# A helical minibinder on the strands and loops of a glyoxalase

The surface covered by this binder was a patch of β-strands and adjoining loops on a glyoxalase from the Terrabacteria group. Methionines and aromatic rings made much of it hydrophobic, with an aspartate and a lysine providing charge alongside.

Target sequence: MKVAHLNHAVLYVRDLGRSVEFYKSILGLEEVTCMGDKMAFLKASGSENHHDLGLFALGSQAMTPSSGTLGLYHLAWEVKRIEDLVTAIDLLKEYGCFAGASDHGASKSVYGYDPDGNEFEIMWLVPRDTWGEMEHQTMVAPLNLAWEVEKYSF

Starting binder, 67 residues: SELEEELEEIDALLDEVIPRYLAYQRELAESGSAEAAAGVAADYAEFRRLLALYMEIWMEIERRRRQ

Predicted complex (target, then binder):
Amino acid sequence: MKVAHLNHAVLYVRDLGRSVEFYKSILGLEEVTCMGDKMAFLKASGSENHHDLGLFALGSQAMTPSSGTLGLYHLAWEVKRIEDLVTAIDLLKEYGCFAGASDHGASKSVYGYDPDGNEFEIMWLVPRDTWGEMEHQTMVAPLNLAWEVEKYSF
Amino acid sequence: SELEEELEEIDALLDEVIPRYLAYQRELAESGSAEAAAGVAADYAEFRRLLALYMEIWMEIERRRRQ
């Protein structure tokens, strides 16, 4: 048996309406369905899935896990253009949830937190035909986004 | 409707079980007691059951609305 790909994720959140609005605003997700104040399903606008993200509300008293505990580290979302990372950084800083940026060689990444402390990554994949040696490399370096936009934007 | 009344009943049950589950989680973290651990396990199982039922009923209401 072999899975084809990762299909979707589901997050627990404290407040459904707040989180639905957050993910629509930050990631541009579309609402597939919203069931009362208990659960919602969202998708990326170009996605073929029924939904890419589920949200289930546990209320205001839900506990935030301690940093560094076992569990999900972050979810990564892909954007189509390097300029989308510039927009993402600006938006995350405006919302006060920007957590950093990194250059991984074959991908460029921006990190943030949702209102409940769930970490996410917004990443752009360098066009595969330009990878060369990067295909087999793993790196973590400071991201020079202005330089990357000059290099890959047109 | 009967389904809408069922949905409201399940919503009320979720509103009861979720805070109780969270209270057991806090008690377990503070004390490590076997009673708190049993409460966490039982209430999480009930929460998962009610969540699935809520979704089933909500989807049936939507299905009938399309007819």

The binder's first helix ran from target Lys38, which formed salt bridges with binder Asp11 and Asp15, to the target loop spanning Leu58 to Met63. Its second helix covered the target's Tyr12, Met35, Met39, Phe41 and Phe56. Each mutant was made from, and compared with, the best binder so far, called the template. All structures and effects on binding came from computation, not from experiment.

## The strand face and its neighboring loop

The first mutant changed leucine 28 to alanine and phenylalanine 47 to methionine, and the modelled interface improved. Binder position 28 made no lasting contact either way. Met47 lay against target Tyr12 and Leu58, as the ring had, while binder Leu51 left target Phe56. These contacts did not explain the gain, but both replacements entered the template.

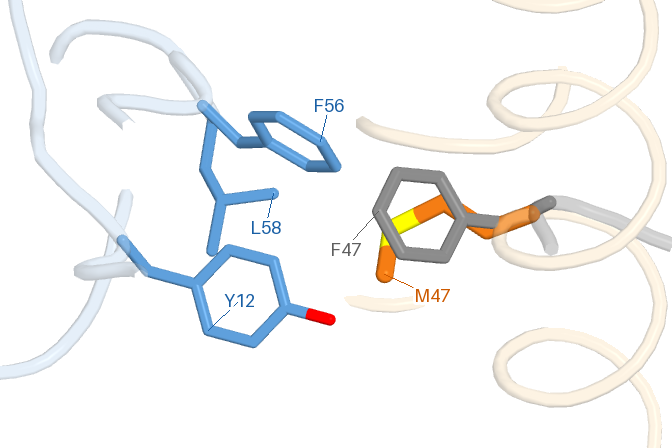
Phenylalanine 47 to methionine, with the old side chain gray, the new one orange, and target Tyr12, Phe56 and Leu58 blue. Here and below, any dashes link polar atoms that lie close in one sampled model; a bond that most other predictions lack is treated as absent in the text.

Changing methionine 47 to phenylalanine and methionine 55 to leucine was computed to be unfavorable. Both positions kept their partners, but binder Tyr54 lost its packing against target Met35 and Lys38, and binder Met59 also left Met35. The pair may have shifted how the second helix sat, and the template stayed unchanged.

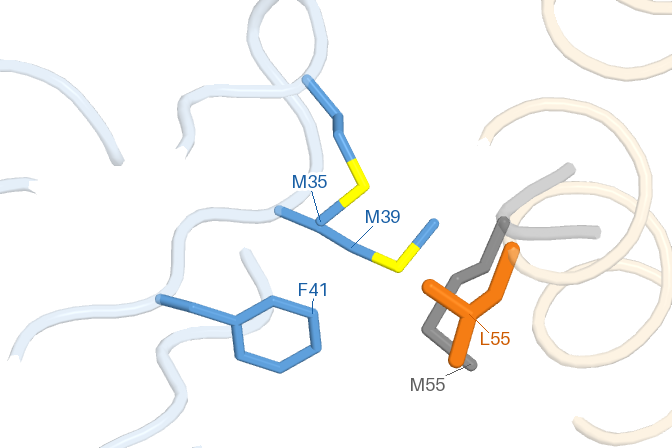
Methionine 55 to leucine, beside target Met35, Met39 and Phe41.

With leucine 22 to asparagine, methionine 47 to tyrosine and tyrosine 54 to asparagine, the binder was predicted to bind far worse. It could not be placed reliably, so its new contacts were unknown. Removing the ring that had covered target Met35, Lys38 and Met39 was one plausible cause.

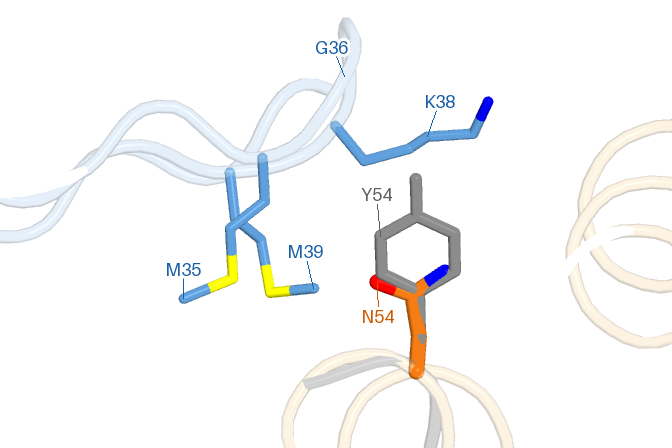
Tyrosine 54 to asparagine, laid onto the template's pose, with target Met35, Gly36, Lys38 and Met39.

## Along the first helix and across to the second

After isoleucine 18 to valine and arginine 26 to asparagine, the modelled interface deteriorated. Valine still reached target Leu58, though with less hydrocarbon to bury. The arginine had hydrogen-bonded to the backbone of target Gln61 and leaned on Met63, whereas the shorter asparagine only grazed Met63. Either shortening could have been responsible.

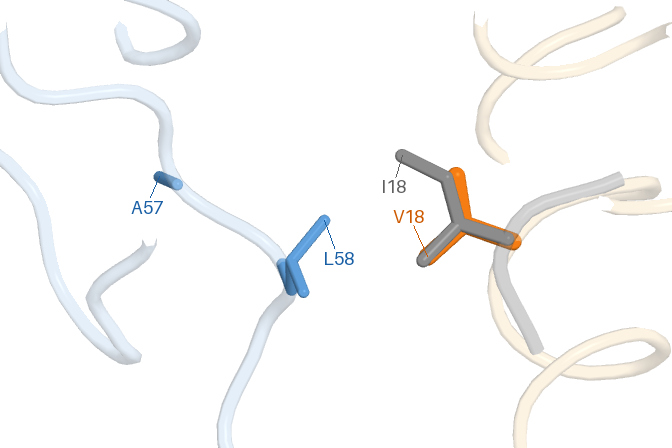
Isoleucine 18 to valine, near target Ala57 and Leu58.

Leucine 7 to tryptophan with leucine 22 to asparagine was computed to be highly favorable. The indole reached target Gly36, where leucine had made no steady contact; glycine leaves its backbone exposed, which can suit a flat ring. Binder Asn22 gave up target Ala62, stayed against Gln61 and hydrogen-bonded to the backbone of Leu58. Binder Tyr54 also gained a hydrogen bond to the backbone of target Met35, and binder Ile18 met target Lys38. The contributions of the two replacements could not be separated, and both were carried forward.

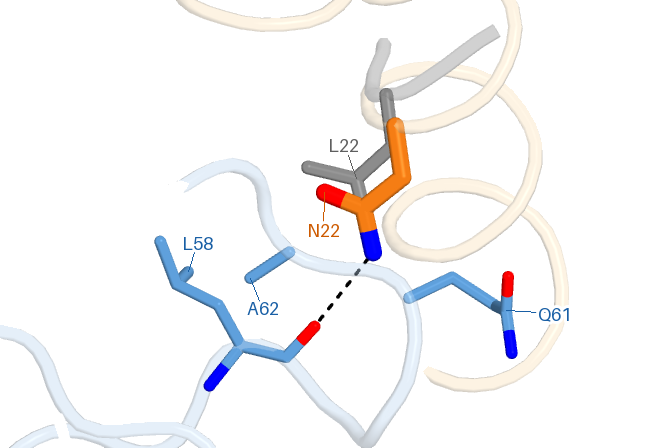
Leucine 22 to asparagine, against target Leu58, Gln61 and Ala62.

The mutant combining leucine 14 to tyrosine and tyrosine 54 to phenylalanine was predicted to bind far worse. Binder Tyr14 stayed on target Lys38 and added a hydrogen bond to the backbone of target Ala57, while binder Ile18 lost Lys38. Phenylalanine preserved the packing at position 54 but, lacking a hydroxyl, lost the bond to target Met35. That bond may have mattered, although crowding by the new tyrosine was also possible.

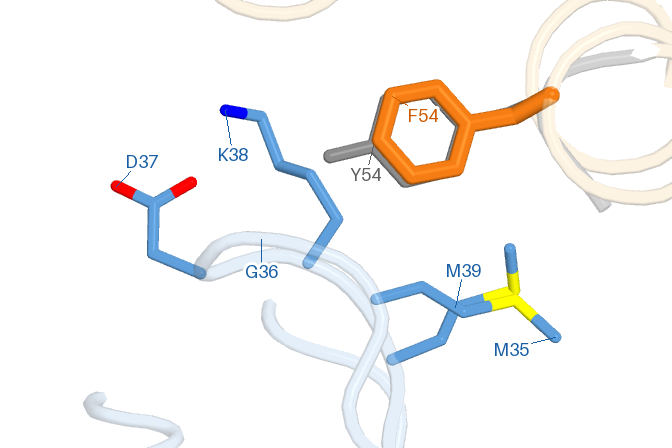
Tyrosine 54 to phenylalanine, with target residues Met35 through Met39.

## The edges at target Met63 and Tyr12

Arginine 26 to glutamine together with tyrosine 44 to phenylalanine was computed to be unfavorable. Glutamine lost the backbone hydrogen bond to target Gln61 and scarcely reached Met63. Phenylalanine could not hydrogen-bond to target Tyr12 and only brushed its ring. Loosening both edges offered a tentative explanation.

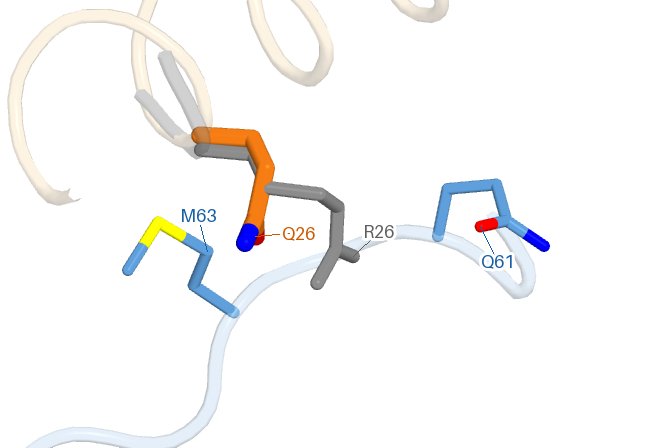
Arginine 26 to glutamine, beside target Gln61 and Met63.

Changing arginine 26 to lysine and arginine 48 to serine left predicted binding about the same, and the template was retained. Lysine, too, lost target Gln61 and only grazed Met63. Serine gave up a marginal contact with target Tyr12, and binder Tyr44 lost its hydrogen bond there. Since similar losses were tolerated here, those hydrogen bonds alone probably did not explain the preceding result.

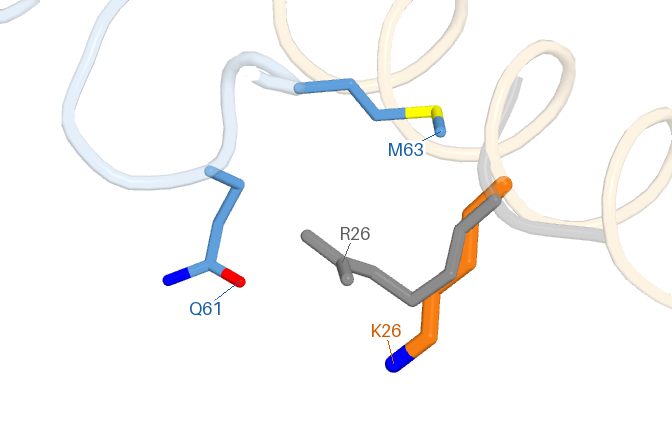
Arginine 26 to lysine, beside target Gln61 and Met63.

## The target backbone at Leu58 and Met35

With asparagine 22 to histidine and tyrosine 54 to isoleucine, the modelled interface deteriorated sharply. No dependable binding arrangement emerged. The old side chains had hydrogen-bonded to the target backbone at Leu58 and Met35, respectively. Histidine has a different reach and isoleucine has no polar group, so both bonds may have been disrupted.

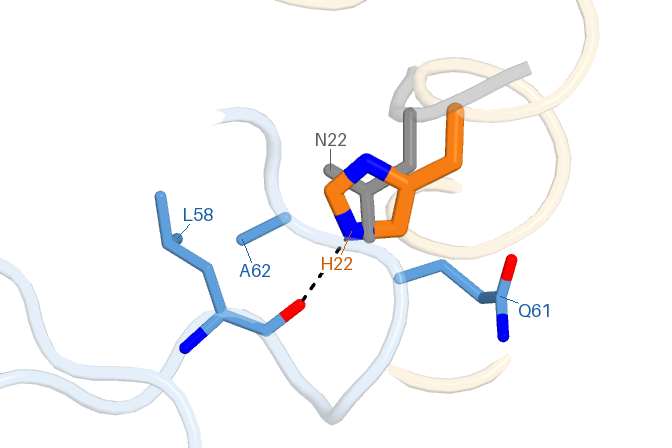
Asparagine 22 to histidine, with target Leu58, Gln61 and Ala62.

Tryptophan 7 to leucine, asparagine 22 to leucine and alanine 52 to aspartate were together computed to be strongly unfavorable. The contact with target Gly36 disappeared, along with the bonds to the target backbone at Leu58 and Met35. Binder position 52 stayed off the interface. This mirrored the earlier gain and supported the value of Trp7 and Asn22 as a pair, though the aspartate could have carried its own cost.

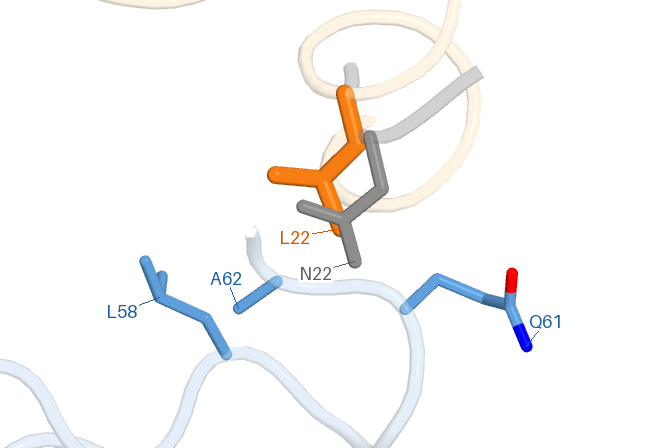
Asparagine 22 to leucine, against target Leu58, Gln61 and Ala62.

## Around the target's methionines and Lys38

The binder carrying aspartate 15 to glycine and methionine 55 to phenylalanine was predicted to bind about as well as the template, and was not adopted. Glycine forfeited a salt bridge to target Lys38, while phenylalanine covered the same target Met35, Met39 and Phe41. The bridge may have been dispensable because binder Asp11 also paired with that lysine, or the two effects may have cancelled.

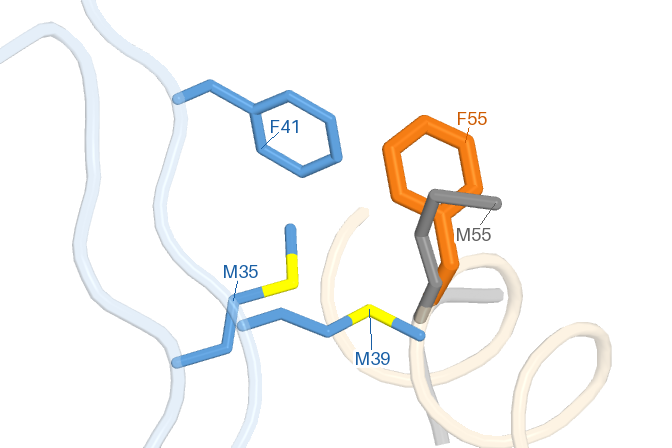
Methionine 55 to phenylalanine, over target Met35, Met39 and Phe41.

On changing tyrosine 54 to tryptophan and tryptophan 58 to methionine, the modelled interface deteriorated greatly. Both new side chains kept the old packing partners, but the backbone bond to target Met35 vanished and binder Trp7 came off target Gly36. A larger ring apparently did not stand in for tyrosine's hydroxyl, although the smaller residue at 58 might have contributed.

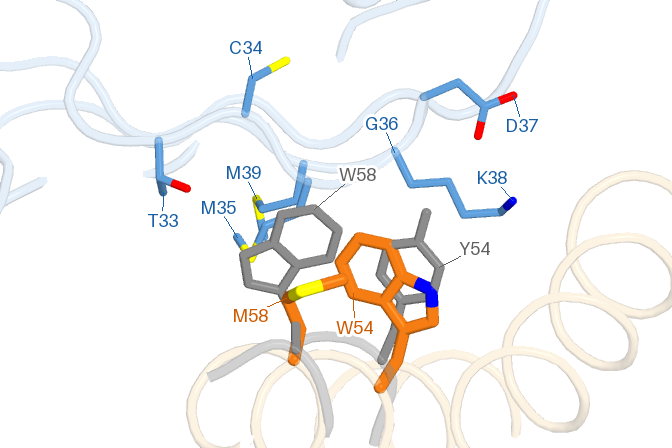
Tyrosine 54 to tryptophan and tryptophan 58 to methionine, with target residues Thr33 through Met39.

Asparagine 22 to histidine, alanine 29 to tyrosine and tyrosine 44 to leucine gave a mutant predicted to bind far worse. In the template, these positions had respectively bonded to the backbone of target Leu58, grazed target Met63 and bonded to target Tyr12. The mutant's placement was too uncertain to assign a cause, though the earlier histidine mutant had behaved likewise.

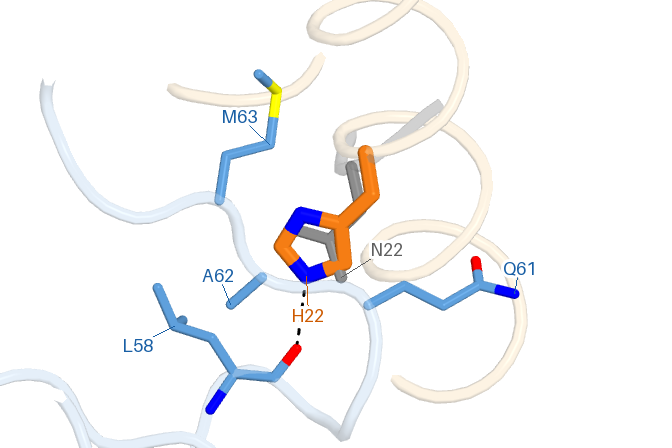
Asparagine 22 to histidine, with target Leu58, Gln61, Ala62 and Met63.

The combination of tyrosine 44 to leucine, tyrosine 54 to glutamate and tryptophan 58 to tyrosine was computed to be very unfavorable. Leucine lost the hydrogen bond to target Tyr12. Glutamate abandoned target Met35 and Met39 and hardly met Lys38, despite their opposite charges. Binder Tyr58 kept target Met35 and added Thr33, seemingly too little to compensate.

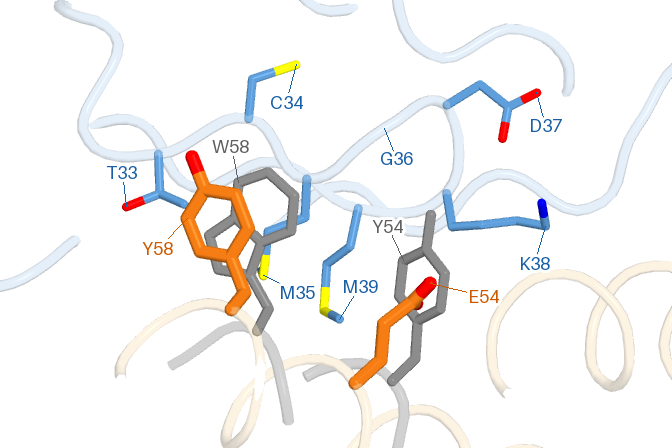
Tryptophan 58 to tyrosine and tyrosine 54 to glutamate, with target residues Thr33 through Met39.

With aspartate 15 to isoleucine and tyrosine 54 to leucine, the modelled interface deteriorated severely. Target Lys38 lost its salt bridge to binder position 15 and its contact with binder Leu14. The new leucine still met target Lys38 and Met39, but neither touched nor bonded to Met35, suggesting again that hydrophobicity alone was insufficient at position 54.

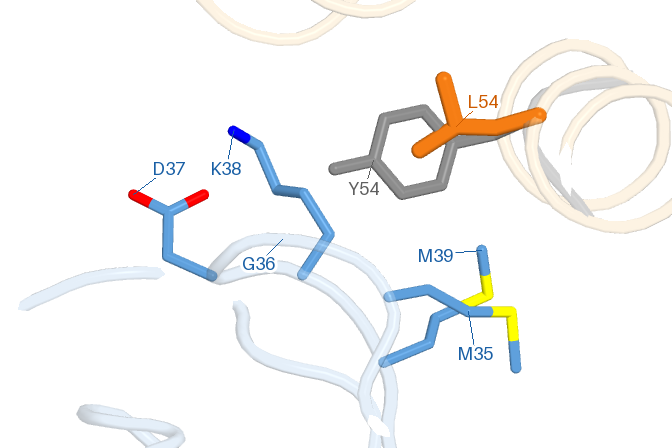
Tyrosine 54 to leucine, with target residues Met35 through Met39.

## Around target Phe41 and Phe56

The mutant with arginine 26 to tryptophan and methionine 55 to isoleucine was predicted to bind better. Tryptophan, which combines a hydrogen-bond donor with a broad face, preserved both the backbone bond to target Gln61 and the contact with Met63. Isoleucine retained target Met35, Met39 and Phe41. Binder Met47 and Leu51 now reached target Phe56, although binder Gln25 left target Met63 and binder Asp15 approached the like-charged target Asp37. Fuller hydrophobic burial may have outweighed those costs, and both replacements joined the template.

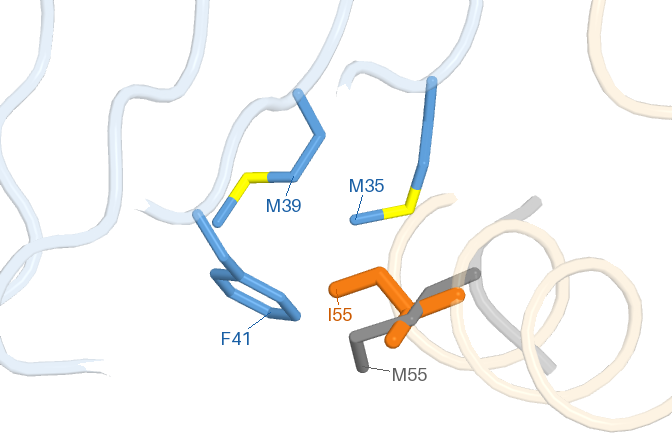
Methionine 55 to isoleucine, over target Met35, Met39 and Phe41.

Following proline 19 to alanine, tyrosine 44 to glutamate and methionine 59 to tyrosine, the modelled interface improved. Binder Tyr59 rested on target Phe41, as the methionine had, and added hydrogen bonds to target Thr33 and His50. Glutamate maintained the bond to target Tyr12, which also gained a hydrogen bond from binder Arg48 and packing from binder Met47. Position 19 made no steady contact, but removing proline may have regularized the helix. All three were kept, with none tested alone.

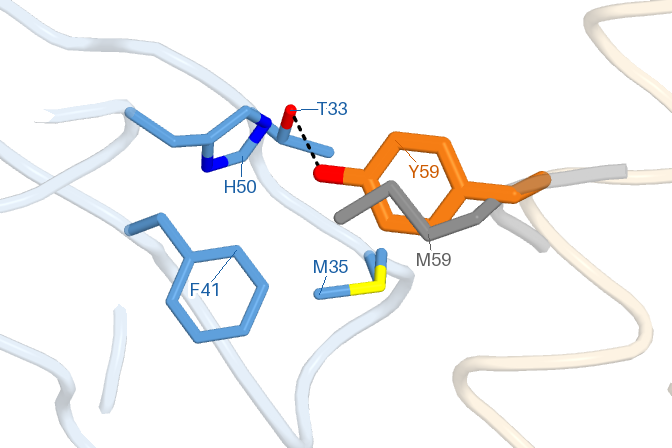
Methionine 59 to tyrosine, among target Thr33, Met35, Phe41 and His50.

Changing tryptophan 7 to serine, glutamine 25 to valine and leucine 51 to lysine was computed to be highly unfavorable. Serine lost the indole's contacts with target Met35 and Gly36, while valine stayed on target Met63. Lysine still lay against target Met39 and Phe56, but brought a charge into nonpolar surroundings, and binder Glu44 lost its bond to target Tyr12. The missing indole and the cost of burying a charge were both plausible causes.

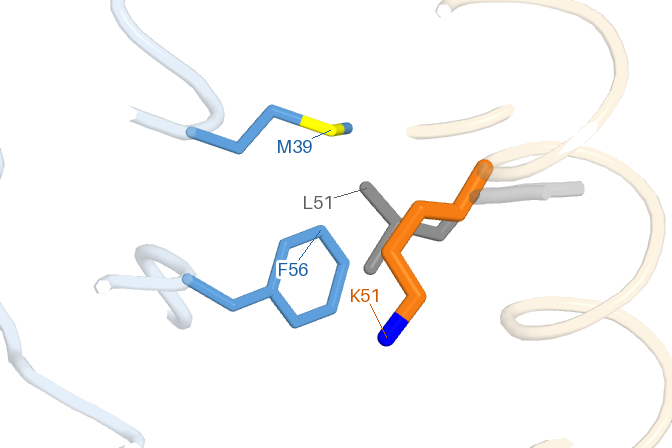
Leucine 51 to lysine, against target Met39 and Phe56.

## The whole interface

The best design was the template that had acquired Ala19, Glu44 and Tyr59, in addition to Trp7, Asn22, Trp26, Ala28, Met47 and Ile55. Its interface was modelled with confidence, and it was predicted to bind far better than the starting binder.

Final binder: SELEEEWEEIDALLDEVIARYNAYQWEAAESGSAEAAAGVAADEAEMRRLLALYIEIWYEIERRRRQ

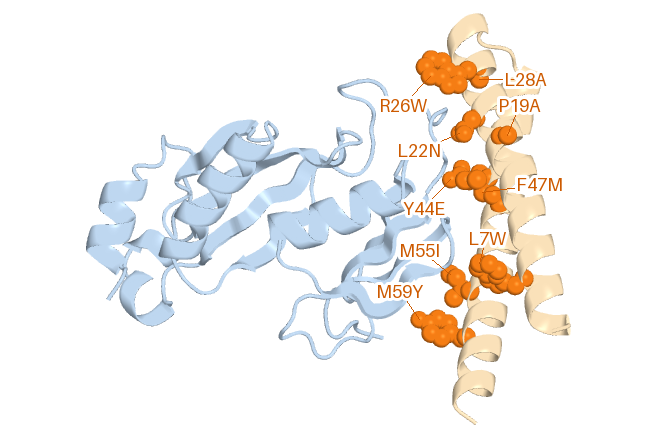
The final complex, with the target pale blue, the binder pale orange and side chains that differ from the start as orange spheres.

The predictions favored a hydrophobic center bordered by well-placed hydrogen bonds. Binder Ile18, Met47, Leu51 and Ile55 covered the target's Met39, Phe41, Phe56 and Leu58, with some latitude in shape at position 55. The most consistent preference was for tyrosine at binder position 54, its ring against target Met35 and Lys38 and its hydroxyl reaching the Met35 backbone. Every mutant lacking it was predicted to bind far worse, although each carried other replacements too.

Around that center, the predictions favored tryptophan at binder position 7 over target Gly36, paired with asparagine at 22 against the backbone of target Leu58. As parts of combined changes, they also favored aromatic residues able to hydrogen-bond at 26 and 59. Binder Trp58 covered target Met35, position 44 accepted tyrosine or glutamate opposite target Tyr12, and binder Asp11 and Asp15 complemented target Lys38, with Asp15 apparently negotiable. The computed results argued against replacing binder Tyr54 and, less directly, against shrinking position 7, placing histidine at 22 or introducing a charge at 51.